The target is the ribonuclease VapC.

Target sequence: MYIVDTNTLIYFFKGLGNVSDRFLAVSPKNMAIPTVVLHELEYGIAKSTSPDKRRVQLKTLCAVVEILPFDAEAARLSASIRVNLEKKGTPIGAYDVLIAGTALAYQGILVTNNTKEFVRIPSLKLENWYK

Starting minibinder sequence: SYSVKDFTMEELTKYIIALIKIEDNDEDKYKGFKAYIMWAREYIERKKKRGEPITKKDIEALEEFLKVFKEYNEKYGGKFSDLLKEYLELLKLA

This is the structural model for those sequences.
């Protein structure tokens, strides 16, 4: 299961990087969006002065891929990640830790261009569809 | 590999149509139509290998995609005509 981050979806909506080719190569059952990512996209749309295109794109995609809730297991795993990175003096962003916890809870591959940050999380599988 | 055997023709059809609608440029839309033909061929061939029939729901999904294919080809001045011919040949095998 491929679990996509916020920036990867922005790249897809803008036709940037190799993201379109990768979406076409993956079955719909193996593609997922975390609710934390959905929140970030909805926030961006709510702030936008020209939201209509992004609203349609997001609604269209959400109708055909899995939506992964931030559930109790994701909460437990993200808290463990946060403590471990704080002990090392290398914290990551608050939303990024929640996205990583979701990816581990569902045993998925996190798709992100921010690999430098996420590589510090043990057992987290990563791919970069931008490059 | 992992993708064709785990989904229905309806799910594939909805997914690829959604991606084509999201894509902004004609080249990415062309790739979307091409990818659908590849996935649909693999689905049909896998059903044949397993001795499974092409169902009424399978045919309805293939016809839904054909409608979208024709609509986009007309809208984009016949830019997808080569792929549409390929898809019509595939449908003869179903």
């Amino acid at each position: 299961m491929y679990i996509v981050d916020t920036n990867t979806l922005i790249y897809f909506f803008k036709g940037l990087g190799n993201v379109s080719d990768r979406f076409l190569a993956v079955s719909p059952k193996n593609m997922a969006i975390p609710t934390v990512v959905l929140h970030e996209l909805e926030y961006g749309i709510a702030k936008s002065t020209s939201p209509d295109k992004r609203r349609v794109q997001l609604k269209t995609l959400c109708a055909v891929v899995e939506i992964l809730p931030f559930d109790a297991e994701a909460a437990r795993l993200s808290a463990s990640i946060r403590v471990n990175l704080e002990k090392k003096g290398t914290p990551i962003g608050a939303y990024d830790v929640l996205i990583a916890g979701t990816a581990l809870a569902y045993q998925g591959i996190l798709v992100t261009n921010n690999t430098k940050e996420f590589v510090r999380i043990p057992s987290l599988k990563l791919e970069n569809w931008y490059k | 590999s992992y993708s064709v055997k785990d989904f229905t023709m309806e799910e594939l059809t909805k997914y690829i149509i959604a991606l084509i609608k999201i894509e902004d440029n004609d080249e990415d839309k062309y790739k979307g139509f091409k990818a659908y033909i590849m996935w649909a061929r693999e689905y049909i061939e896998r059903k044949k290998k397993r001795g499974e029939p092409i169902t009424k729901k399978d045919i309805e999904a293939l016809e839904e995609f054909l409608k979208v294919f024709k609509e986009y080809n007309e809208k984009y001045g016949g830019k997808f005509s080569d792929l549409l011919k390929e898809y019509l040949e595939l449908l003869k095998l179903a």

Every structure and every effect on binding described here comes from computation rather than experiment.

What happens on mutating the binder's isoleucine 22 to leucine? Ile22, in helix 1, rests against target Phe12, Phe13, Gln57, Thr60 and Leu61. Predicted binding is greatly reduced, and the starting design remains the parent. The mutant has no reliable placement on VapC. Both side chains are similarly hydrophobic, so shape probably matters here.

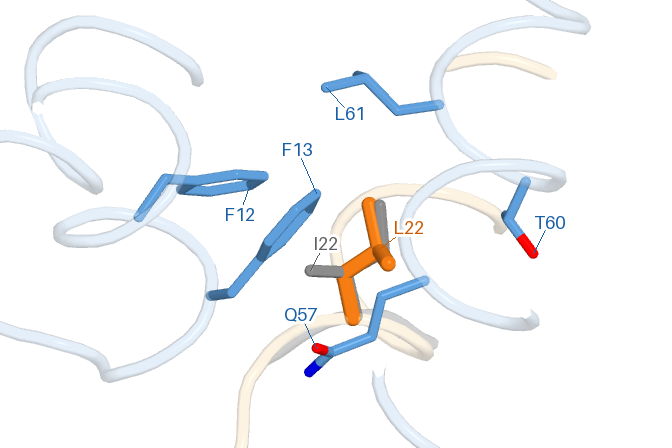
Isoleucine 22 to leucine, with the old side chain gray, the new one orange, and target Phe12, Phe13, Gln57, Thr60 and Leu61 blue. Dashes in these pictures mark polar contacts in a single prediction; the text follows the consensus of the predictions, so the two can differ.

How does alanine 35 to methionine fare, where the binder's helix 2 meets target Leu24? It is expected to reduce affinity, so alanine stays. Methionine only grazes Leu24, suggesting that its extra length supplies no useful packing.

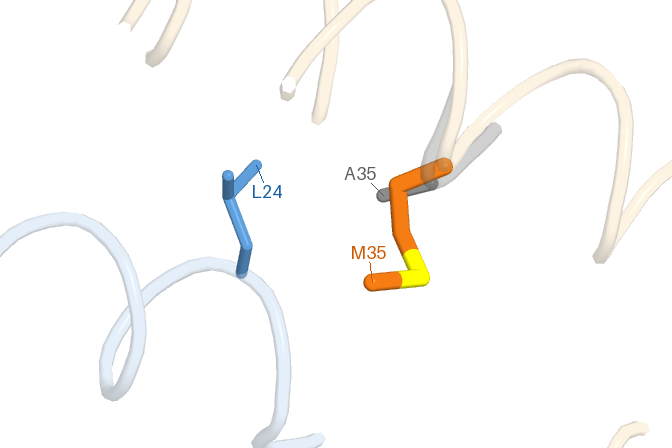
Alanine 35 to methionine, beside target Leu24.

What about leucine 19 to methionine? From helix 1, Leu19 presses against target Phe12, Phe23 and Leu24. Predicted binding is sharply reduced, and the mutation is dropped. No dependable complex emerges; branched leucine may fill this hydrophobic patch better than flexible methionine.

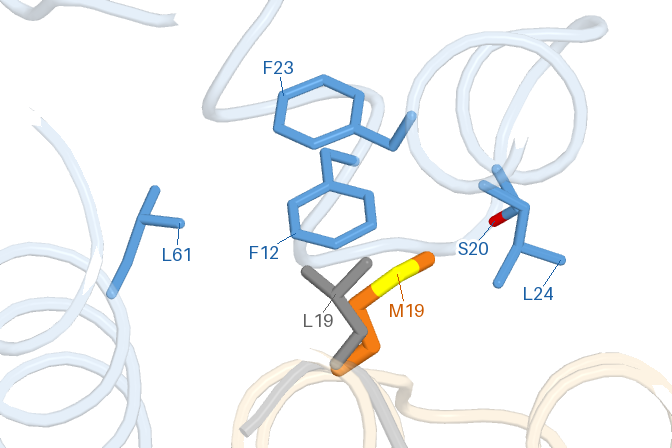
Leucine 19 to methionine, among target Phe12, Phe23 and Leu24.

Does valine 4 to methionine make a difference? Val4 lies in the binder's N-terminal loop and has no consistent contact with VapC. Predicted binding is improved, and this mutant becomes the parent. Met4 reaches target Val26 and Ser27, while binder Tyr2 settles against target Lys29. The longer side chain plausibly helps fasten the two loops together.

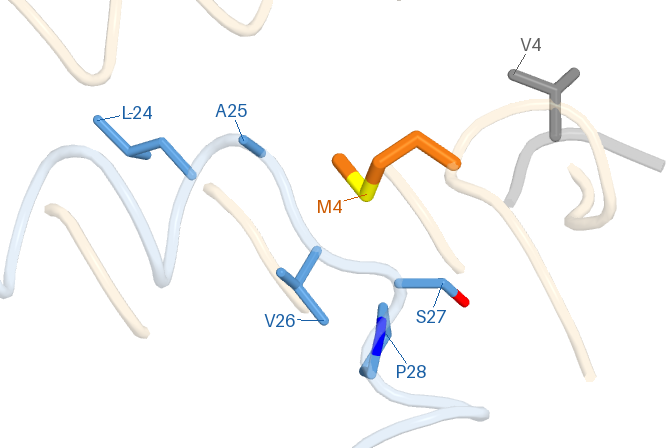
Valine 4 to methionine, along target Leu24 through Pro28.

What follows from pairing tyrosine 2 to aspartate with leucine 19 to tryptophan? In the parent, Tyr2 touches target Lys29, and Leu19 covers target Phe12, Phe23 and Leu24. The pair is expected to reduce affinity greatly and is not kept. Asp2 makes no lasting contact, and Trp19 meets target Phe12, Ser20 and Leu24. The binder shifts, losing packing between its Phe7, Ala18 and Ile22 and target Ser27, Val64 and Thr60, respectively. Tryptophan's bulk may displace it, though either mutation could contribute.

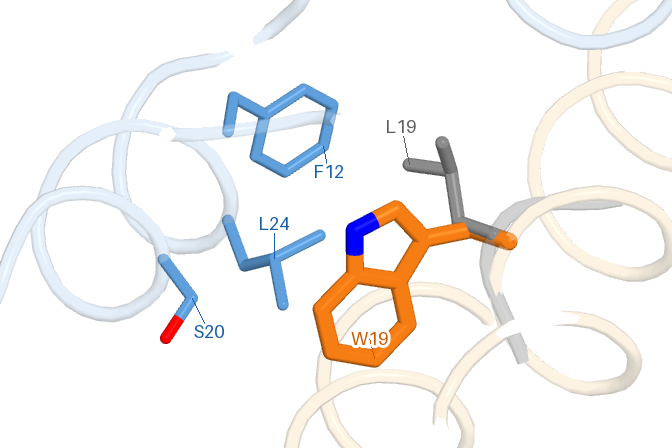
Leucine 19 to tryptophan near target Phe12, Ser20 and Leu24, with the parent overlaid on the mutant's pose.

How does the binder respond to phenylalanine 7 to leucine? This loop residue lies against target Ser27, Pro28 and Lys29. Predicted binding is greatly improved, and Leu7 joins Met4 in the parent. Leucine retains only the Pro28 and Lys29 contacts, so contacts alone do not explain the gain. It may simply fit this target loop more comfortably than a rigid ring.

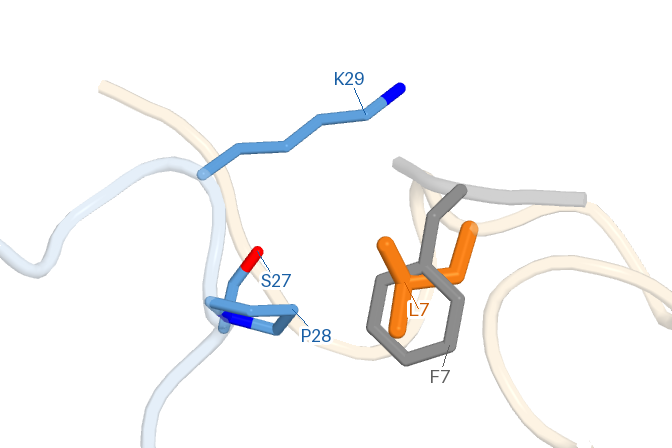
Phenylalanine 7 to leucine, beside target Ser27, Pro28 and Lys29.

What if alanine 18 to glutamine accompanies alanine 35 to leucine? Ala18, in helix 1, touches target Val64, and Ala35 touches target Leu24. Predicted binding is strongly reduced, so both alanines remain. The mutant cannot be placed with confidence. Larger side chains may crowd the helices against VapC, but their separate effects are unknown.

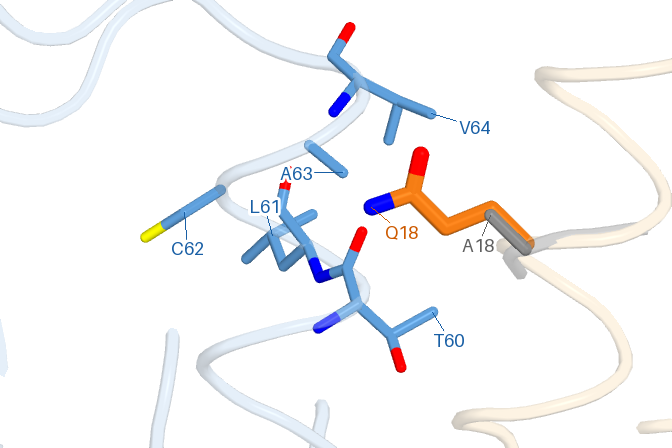
Alanine 18 to glutamine near target Thr60 and Val64, with the mutant overlaid on the parent's pose.

And leucine 7 to valine with lysine 31 to valine? Leu7 contacts target Pro28 and Lys29, while Lys31, in helix 2, forms a salt bridge with target Asp21. This combination is expected to reduce affinity severely, and the parent stands. The bound arrangement is uncertain. Shorter reach at position 7, loss of the charge at 31, or both could be responsible.

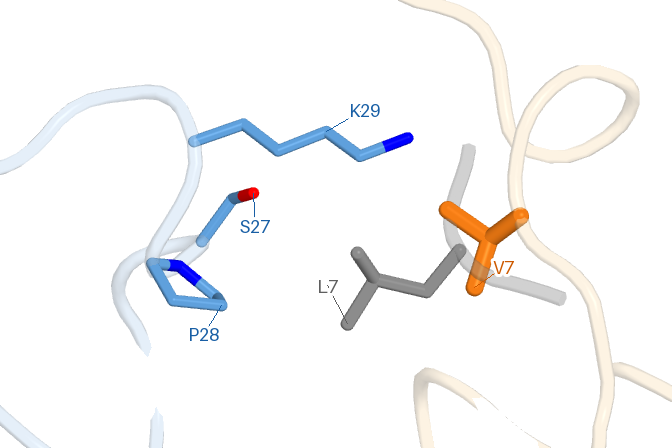
Leucine 7 to valine near target Pro28 and Lys29, with the mutant superimposed on the parent's pose.

What is the effect of tyrosine 15 to isoleucine? Tyr15, in helix 1, hydrogen-bonds to the backbone of target Phe23 and Val26 and leans on Pro28 and Val64. Predicted binding is greatly reduced, so tyrosine is retained. No convincing pose is found, perhaps because isoleucine has neither the ring for packing nor the hydroxyl for hydrogen bonding.

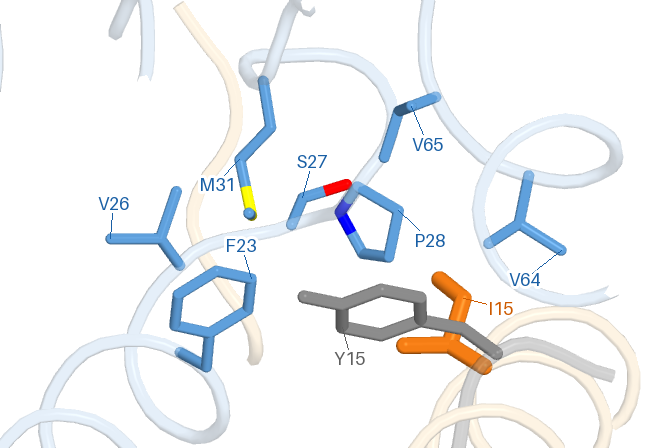
Tyrosine 15 to isoleucine, among target Phe23, Val26, Pro28 and Val64.

Where does methionine 4 to alanine lead? Met4 currently lies along target Ala25, Val26 and Ser27. The mutation is expected to reduce affinity and is set aside. Ala4 has no stable contact, binder Tyr2 leaves target Lys29, and binder Trp39 loses its hydrogen bond to the target's Leu24 backbone. Binder Asp28 gains a hydrogen bond to target Ser20 but approaches the like-charged Asp21. As with valine, a short side chain seems unable to anchor the loop.

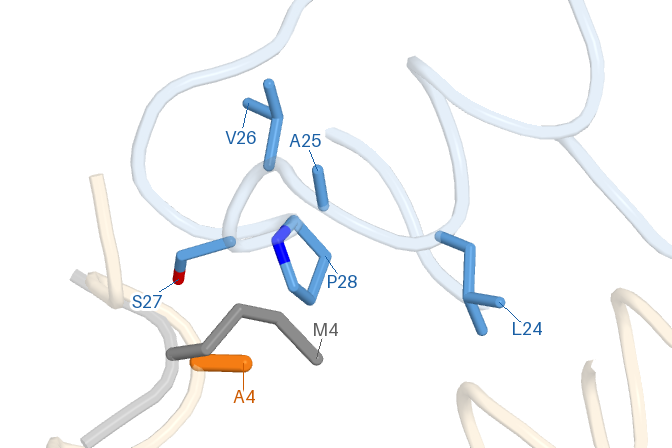
Methionine 4 to alanine, beside target Ala25, Val26 and Ser27.

What comes of aspartate 24 to glutamate plus tryptophan 39 to tyrosine? Asp24, in the loop after helix 1, forms a salt bridge with target Lys53; Trp39, in helix 2, hydrogen-bonds to the target's Leu24 backbone. Predicted binding is improved, and both mutations enter the parent. Tyr39 preserves that hydrogen bond. Glu24 lies against target Phe13 and Lys53, forms a salt bridge with Arg54, and hydrogen-bonds to Gln57 and, backbone to backbone, to Phe13. Glutamate's extra reach may help, although neither mutation is tested alone.

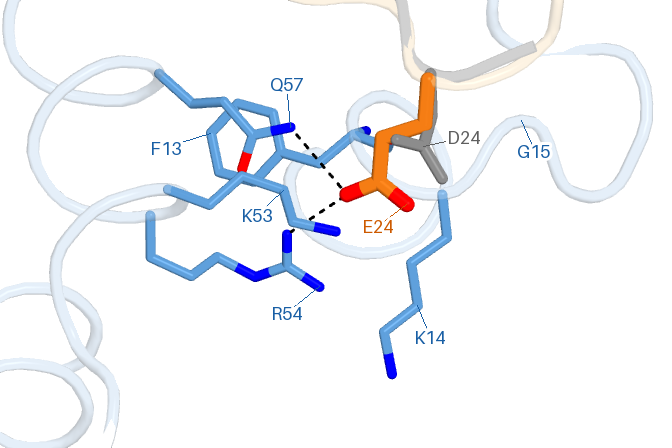
Aspartate 24 to glutamate, among target Phe13, Lys53, Arg54 and Gln57.

How does alanine 18 to glutamate compare with the parent, whose methyl group sits against target Val64? Predicted binding is sharply reduced, and alanine stays. Glu18 touches target Thr60 instead. Binder Tyr2 gains contact with target Asn30, and binder Glu24 a salt bridge with target Lys53, but these apparently cannot offset placing a long, charged side chain at a close hydrophobic contact.

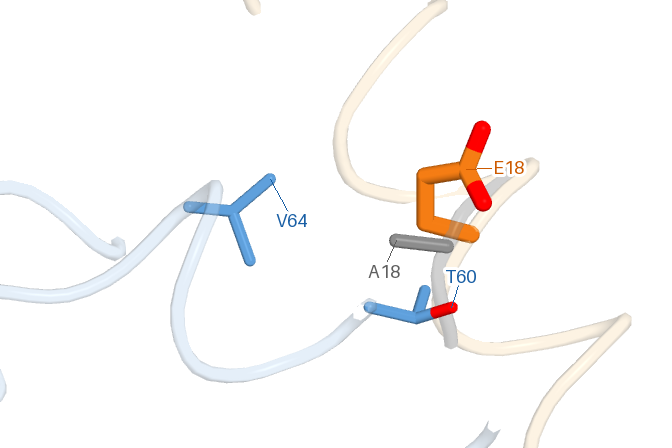
Alanine 18 to glutamate, beside target Thr60 and Val64.

Does aspartate 28 to histidine alter anything? Asp28, in helix 2, touches target Ser20. Predicted binding is essentially unchanged, and the parent keeps aspartate. His28 meets target Gly15 as well as Ser20, an addition that seems to count for little.

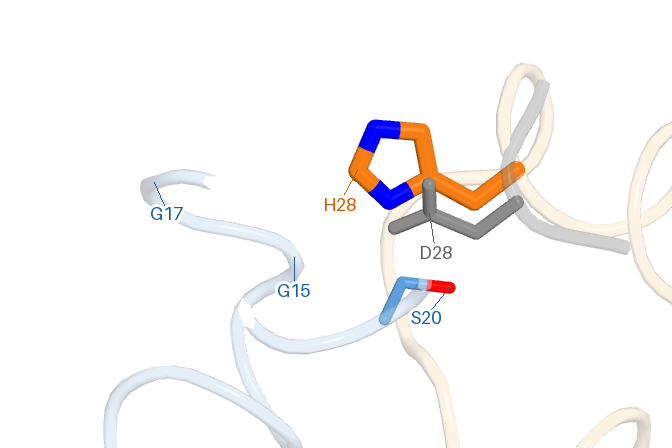
Aspartate 28 to histidine, near target Gly15 and Ser20.

What results from tyrosine 15 to aspartate together with alanine 18 to phenylalanine? Both parent residues touch target Val64, and Tyr15 also engages target Pro28 and the Phe23 backbone. The pair is expected to reduce affinity greatly and is discarded. Its position on VapC is unresolved. Loss of the tyrosine and crowding at position 18 are both plausible causes.

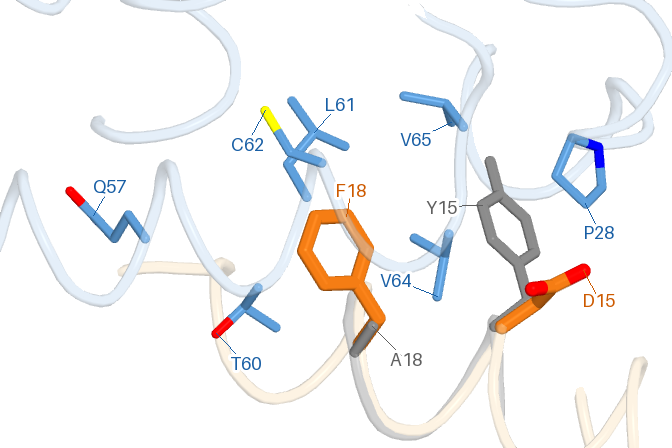
Tyrosine 15 to aspartate and alanine 18 to phenylalanine near target Pro28, Thr60 and Val64, with the mutant overlaid on the parent's pose.

What about isoleucine 22 to asparagine with alanine 35 to threonine? Ile22 occupies the patch around target Phe12, Phe13 and Leu61, while Ala35 meets target Leu24. Predicted binding is reduced, and neither mutation is kept. Asn22 loses Leu61 but holds the other contacts and adds a hydrogen bond to the target's Gln57 backbone. Thr35 still touches Leu24, and binder Tyr2 picks up target Asn30. The new bond may explain why the loss is milder than with leucine at 22, though threonine's share cannot be separated.

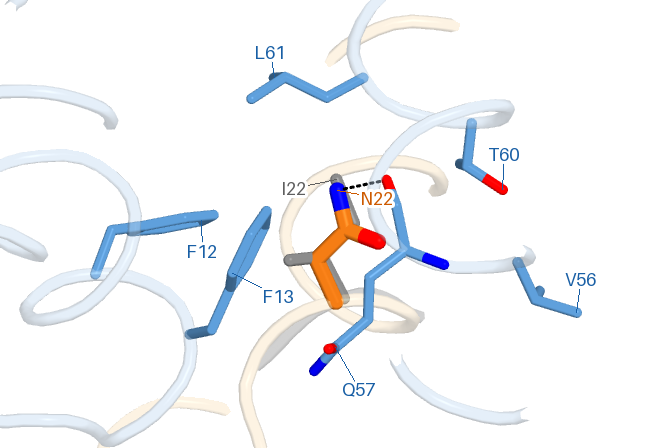
Isoleucine 22 to asparagine, among target Phe12, Phe13, Gln57 and Leu61.

How does lysine 14 to tyrosine turn out? Lys14, in helix 1, only brushes target Val64. Predicted binding stays about the same, so the parent is retained. Tyr14 rests more fully on Val64, apparently to little benefit.

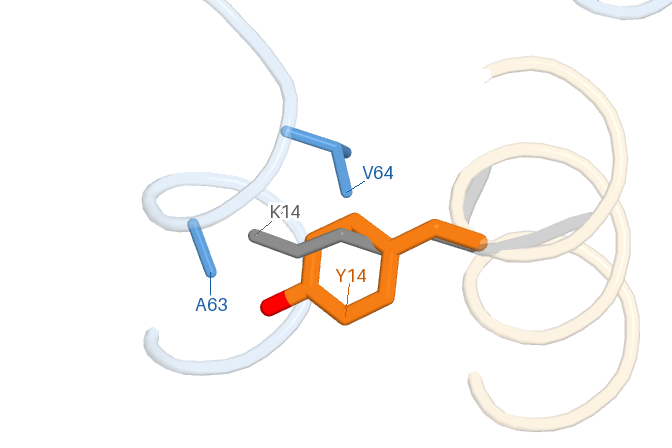
Lysine 14 to tyrosine, beside target Ala63 and Val64.

Which design ranks best overall? It carries valine 4 to methionine, phenylalanine 7 to leucine, aspartate 24 to glutamate and tryptophan 39 to tyrosine. Its interface is modelled confidently, and predicted binding is greatly improved over the start.

Final sequence: SYSMKDLTMEELTKYIIALIKIEENDEDKYKGFKAYIMYAREYIERKKKRGEPITKKDIEALEEFLKVFKEYNEKYGGKFSDLLKEYLELLKLA

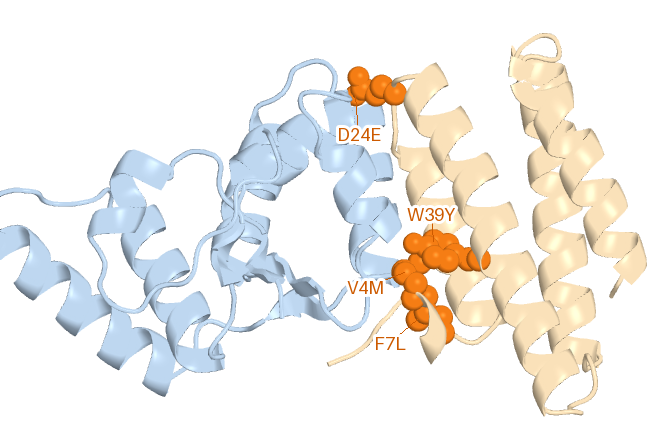
The final complex, with VapC pale blue, the binder pale orange and side chains that differ from the start as orange spheres.

What does VapC want from a binder? The predictions favor a closely fitted helix 1: Tyr15 for packing and a hydrogen bond to the target backbone, small Ala18 against target Val64, and branched, hydrophobic Leu19 and Ile22 around target Phe12. In the binder's N-terminal loop, they favor long Met4 and aliphatic Leu7 along target Val26 through Lys29. Glu24, facing target Lys53 and Arg54, is favored together with Tyr39. The best design also keeps small Ala35 and salt bridges from Glu11 and Lys31 to target Lys29 and Asp21, although neither bridge is tested alone.

The predictions argue against bulk or charge at binder position 18, enlarging 35, shortening 4 and removing Tyr15. Even conservative swaps at 19 and 22 are expected to be costly, while added contact at 14 or 28 offers no clear gain.